Q: The target is Tetracyclin repressor-like C-terminal domain-containing protein, from Thermogemmatispora aurantia.

Target sequence: MCEKLHHALESQLPAISTLQMSTLRLLLLAVFDFLALWQYHLKPADRQFVPFFEVALQQELQEVLLHWLNQAPSSVPICQETGEITAQVISWAIFGPAVQWSRGDQTITKDTMARHVLDVVIAGLSPVVTVT

Starting binder: SEDEEANRELFEFAAYILRKRYEKGEFDEELIEVMERLYEDYPNDELREVIEFLREILEEIGDNELARELLRKAEEKVSR

Predicted structure:
Amino acid sequence: MCEKLHHALESQLPAISTLQMSTLRLLLLAVFDFLALWQYHLKPADRQFVPFFEVALQQELQEVLLHWLNQAPSSVPICQETGEITAQVISWAIFGPAVQWSRGDQTITKDTMARHVLDVVIAGLSPVVTVT
Amino acid sequence: SEDEEANRELFEFAAYILRKRYEKGEFDEELIEVMERLYEDYPNDELREVIEFLREILEEIGDNELARELLRKAEEKVSR
């Protein structure tokens, strides 16, 4: 469960050399699991660190996404500024819903929420990179 | 338990971020503070790797009271 996020982050996702829907889905689910674990299973005294780690997680998501975009196929030439802005936008498009979902009653399941977020993210990425 | 798993995951994430930022020439004492609260639940074999990393950091950036104290506590734990 949260081991998937740690595995991806410890392997530094660069070992997965192309931007793939399956990789994006795993990342999304790991982020949801990580935030939910922190929201519902940390002791009250340790919950003071949650906002700090939410910021750190968003920054890591942005860096990971930028790294993947820089490895995108040559058929989608983008300048450095476009890549940085794209990574920023996509990271927040993942992170925002994930935080809200983790704080809610989770009436919408993790899998359903991830599917909706991924649909929007893939559509937004199609003008910039090829997603397989 | 779920509580112990949450502590281990948060500790591991803090250690990961600490390493990533250190590689960029950055040092964040809040990460050390979190790790100090959570290290007791972290497995000793993996904690030994964190100990070696803390030693490396202290060599490079010089003396830091928070990092030195975490190192001492982590070393005590793995010696039990």

A: Every structure and binding outcome here comes from a model, and none is measured.

Q: The first trial mutates the binder with E2L. How does that affect binding?

A: Predicted binding improves, so E2L is kept. Position 2, in the binder's first helix, packs against target H41 before and after. Leucine may simply offer that ring a better nonpolar surface than glutamate does. Binder Y16 also gains a hydrogen bond to target E60.

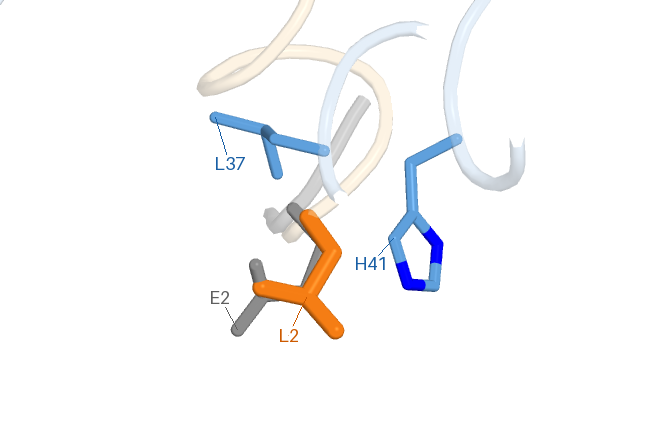
E2L near target L37 and H41, with the old side chain gray, the new one orange and target residues blue. These views use one predicted model apiece and draw its polar contacts as dashes; the discussion ignores those that don't recur across predictions.

Q: Does adding E12S hurt binding?

A: Yes, binding is predicted to suffer, and the mutation is dropped. Binder E12, in the first helix, only grazes target C2, and serine grazes C2 and H6. Farther off, binder D41 and Y42 lose their packing against target K43, but the local contacts offer no clear explanation.

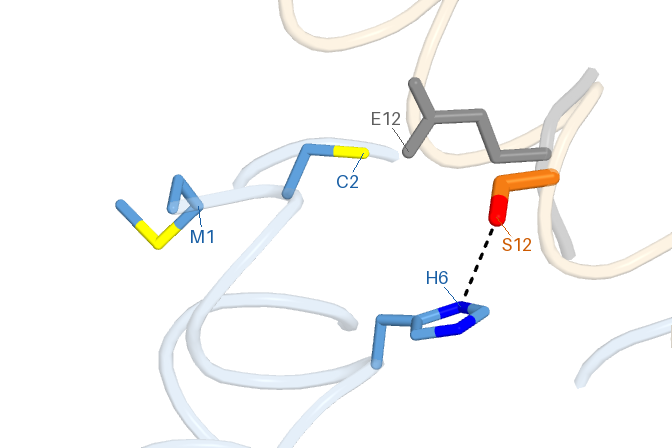
E12S with target M1, C2 and H6.

Q: True or false: a D3E variant binds about as well as the best design so far?

A: False; the variant is predicted to bind better, and D3E is carried forward. Near the start of the first helix, aspartate only brushes target H41, whereas glutamate packs against target K43. The extra methylene probably helps an acidic side chain reach that lysine.

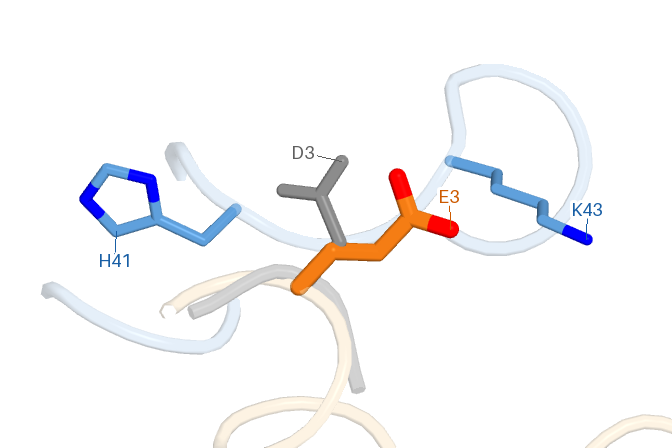
D3E with target H41 and K43.

Q: If the binder carries E46D, does binding get stronger?

A: No, the model has it weakening sharply, so E46 stays. Neither residue at this third-helix position makes a lasting target contact. Elsewhere, binder R37 loses its salt bridge to target D46, while binder D41 pairs with target K43 but comes close to the like-charged D46. The effect seems indirect, perhaps because aspartate supports a helix less well.

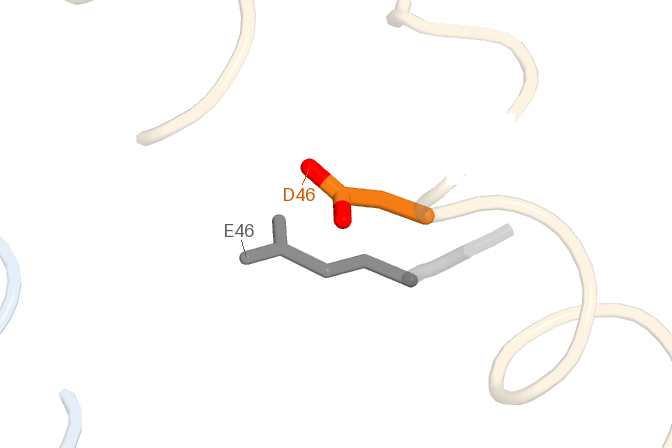
E46D, with the old binder laid onto the new pose and no target residue near enough to draw.

Q: What effect does I17M have?

A: An unfavourable one in the prediction, so it is set aside. Binder I17, in the first helix, packs against target E60, while methionine lies against A56 instead. Both are hydrophobic, so the branched, less flexible shape of isoleucine may be what suits this spot.

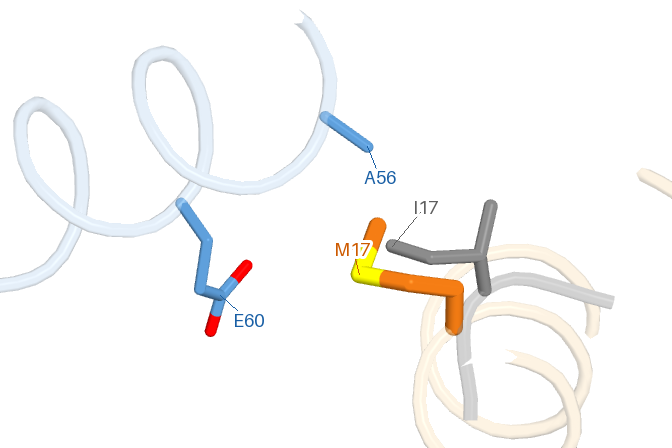
I17M with target A56 and E60.

Q: Is there any harm in E12F?

A: Yes, computed binding declines, and E12 remains. The mutation removes a like charge near target E3, but phenylalanine makes only glancing contact with target H6. Salt bridges from binder K20 to target E63 and from binder R37 to target D46 also disappear, which may outweigh any relief from repulsion.

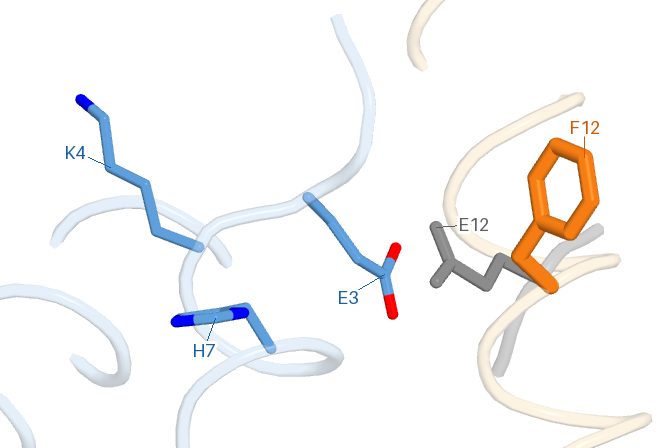
E12F with target E3, K4 and H7.

Q: Suppose I claim that L2F with Y16K binds about as well as the best design so far. Is that true?

A: No; the pair is predicted to bind far worse and is discarded. Beforehand, binder L2 rests on target H41, while binder Y16, further along the first helix, packs against target C2 and E60 and hydrogen bonds to E60. The variant cannot be placed reliably, so its contacts are unknown, and this trial alone cannot separate the two mutations.

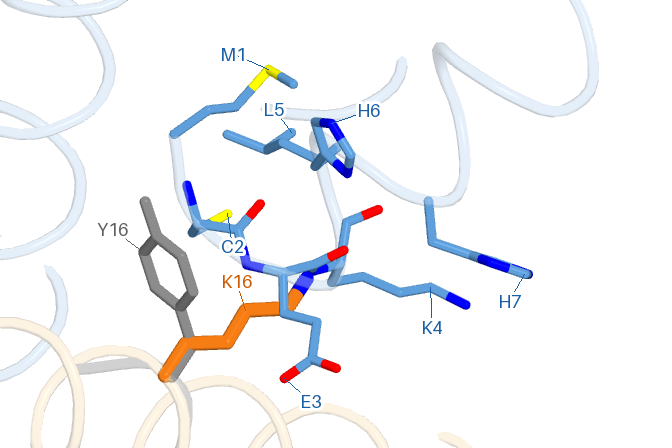
Y16K in the variant laid onto the earlier design's pose, with target residues M1 through H7.

Q: Would L2F by itself strengthen binding?

A: No, predicted binding stays about the same, and L2 is retained. Phenylalanine packs against target H41 just as leucine does. That points to Y16K as the likely problem in the previous trial, suggesting that lysine cannot replace the tyrosine's ring and hydroxyl, even near an acidic residue.

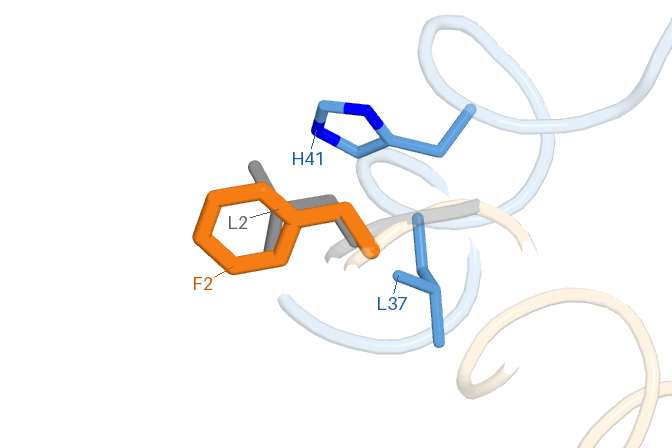
L2F with target L37 and H41.

Q: How would you characterise L31R?

A: As strongly unfavourable for modelled binding, so it is not kept. Binder L31, in the second helix, lies against target F52 and F53, and arginine keeps only the F53 contact. A charged group is probably costly to bury against this nonpolar patch.

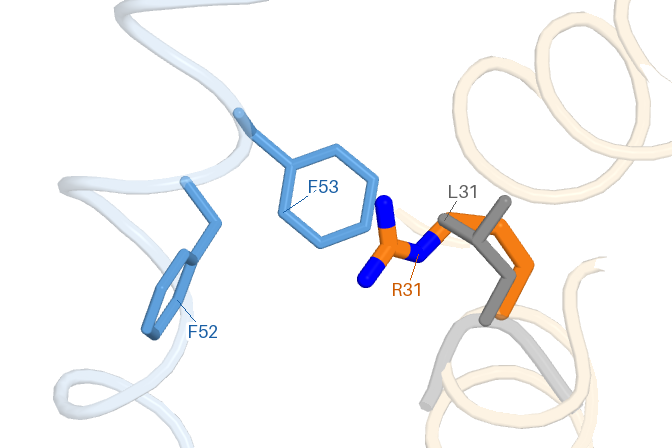
L31R with target F52 and F53.

Q: Do Y16Q and L31E together hurt binding?

A: Yes, predicted binding suffers badly, and both are dropped. They replace the binder's tyrosine against target C2 and E60 and its leucine against target F52 and F53. No dependable pose emerges. Losing the ring or putting a charge by the phenylalanines could each be responsible.

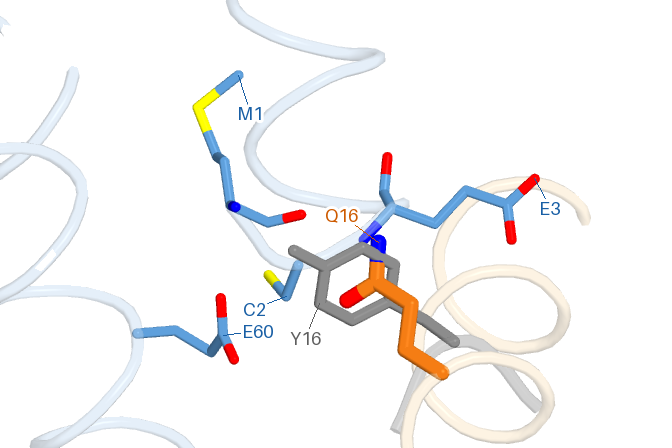
Y16Q in the variant laid onto the earlier design's pose, with target M1, C2, E3 and E60.

Q: True or false: N7Y with L31A roughly matches the best design so far?

A: False; this variant is expected to bind better, and both mutations are carried forward. Binder N7, in the first helix, only skims target L42. Tyrosine packs against target L42, K43 and D46, and hydrogen bonds to D46 and the K43 backbone.

Alanine at binder position 31 gives up target F53 but keeps F52, which binder A14 and I17 now also touch. The tyrosine plausibly adds an anchor while the smaller alanine makes room around F52, though neither mutation is tested alone.

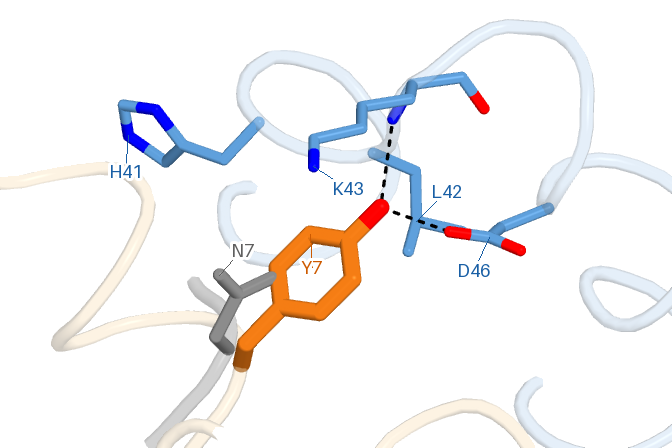
N7Y with target H41, L42, K43 and D46.

Q: With E12H and K20R added, does binding strengthen?

A: No, it is computed to stay about level, so neither is adopted. Histidine at binder position 12 packs against target H6 and removes the like charge near target E3. Arginine at position 20, later in the same helix, keeps lysine's salt bridges to target E60 and E63. Either basic residue appears to serve, although opposing effects could be cancelling.

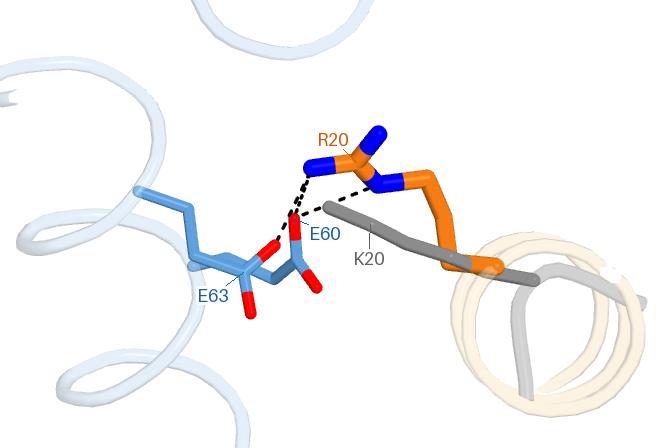
K20R with target E60 and E63.

Q: What do A6E and M35F do to binding?

A: They are highly unfavourable in the prediction and are discarded. Binder A6, in the first helix, sits against target L37 and H41, while binder M35, in the second, has no consistent target contact. The model finds no trustworthy placement for the variant. Glutamate might crowd a snug site, or phenylalanine might disturb the binder's own packing.

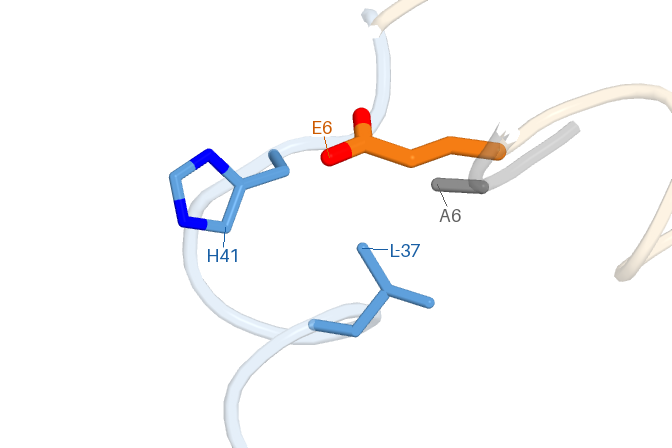
A6E with target L37 and H41.

Q: Does L2Y do any damage?

A: No, it is essentially neutral in the model, and leucine stays. Tyrosine touches target H41 more lightly than leucine does. Together with L2F, this suggests that binder position 2 tolerates aromatic rings without profiting from them.

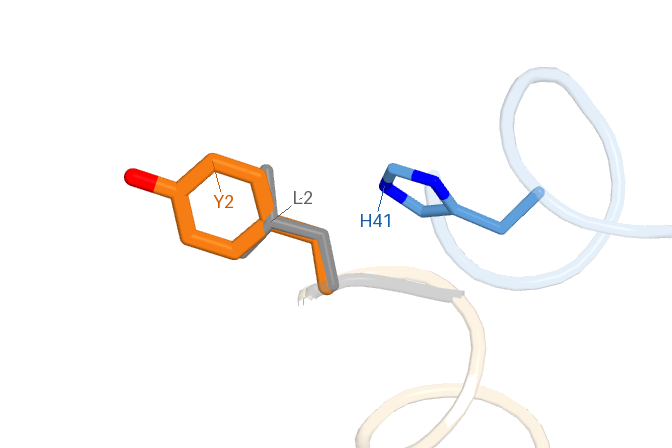
L2Y with target H41.

Q: Is it true that L10W with R21F binds about as well as the best design so far?

A: No; predicted binding is much worse, and neither mutation is kept. In the first helix, binder L10 nestles among target L37, W38, L42 and F53, and binder R21 hydrogen bonds to target Q59. The variant's pose is too uncertain to read. Tryptophan may overfill the leucine's site, and phenylalanine cannot make arginine's hydrogen bond, but their shares are unknown.

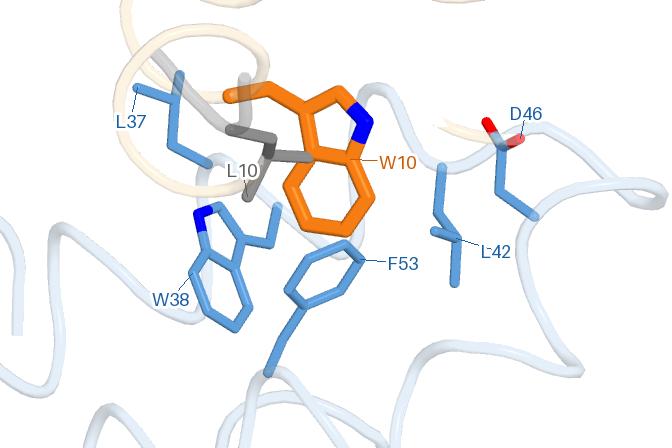
L10W with target L37, W38, L42, D46 and F53.

Q: Would E30S with L38M make binding stronger?

A: No, modelled binding is about unchanged, so the pair is left out. In the binder's second helix, serine at position 30 keeps glutamate's contact with target F52. Methionine at 38 packs against target F53, which leucine only grazes, yet this brings no net benefit.

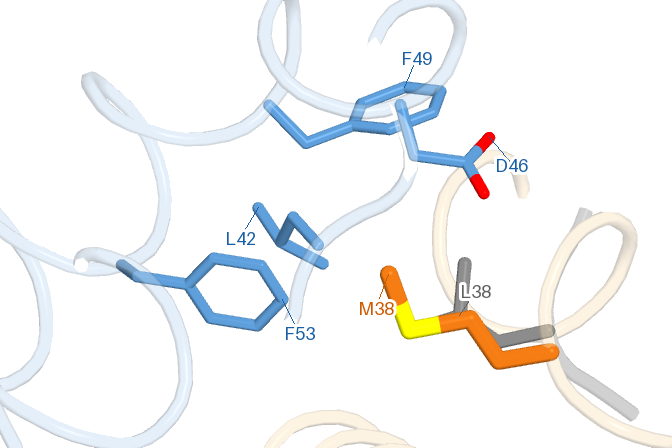
L38M with target L42, D46, F49 and F53.

Q: Which design is best overall?

A: The one carrying E2L, D3E, N7Y and L31A. It is predicted to bind far better than the starting binder, with a confidently modelled interface.

Final sequence: SLEEEAYRELFEFAAYILRKRYEKGEFDEEAIEVMERLYEDYPNDELREVIEFLREILEEIGDNELARELLRKAEEKVSR

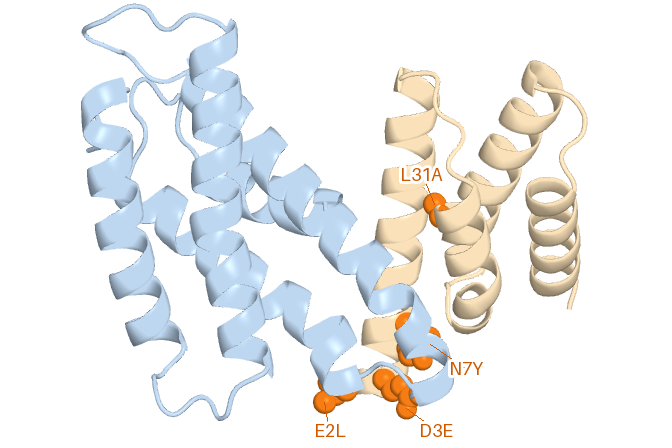
The final complex, with the target pale blue, the binder pale orange and side chains that differ from the start as orange spheres.

Q: What does this target want from a binder?

A: The predictions favor a nonpolar centre built on the first helix. Binder A6 and L10 meet the patch around target L37, F13 lies against target F34, F53 and L57, and I17 meets target F52, A56 and E60. From the second helix, a small A31 touches target F52, and V34 covers F49, F52 and F53.

Around that centre, they favor leucine or an aromatic residue at binder position 2, by target H41, and tyrosines that both pack and hydrogen bond: Y7 by target K43 and D46, and Y16 by target E60. Complementary charges line the rim, with binder E3 pairing with target K43, binder K20 and K24 with target E63, and binder R37 with target D46.

The predictions argue against a charge at binder position 31, replacing Y16, methionine at 17, serine or phenylalanine at 12, and aspartate at 46, even though that position lies off the interface. Larger side chains at 6 and 10 also look risky, although the evidence there comes only from paired mutations.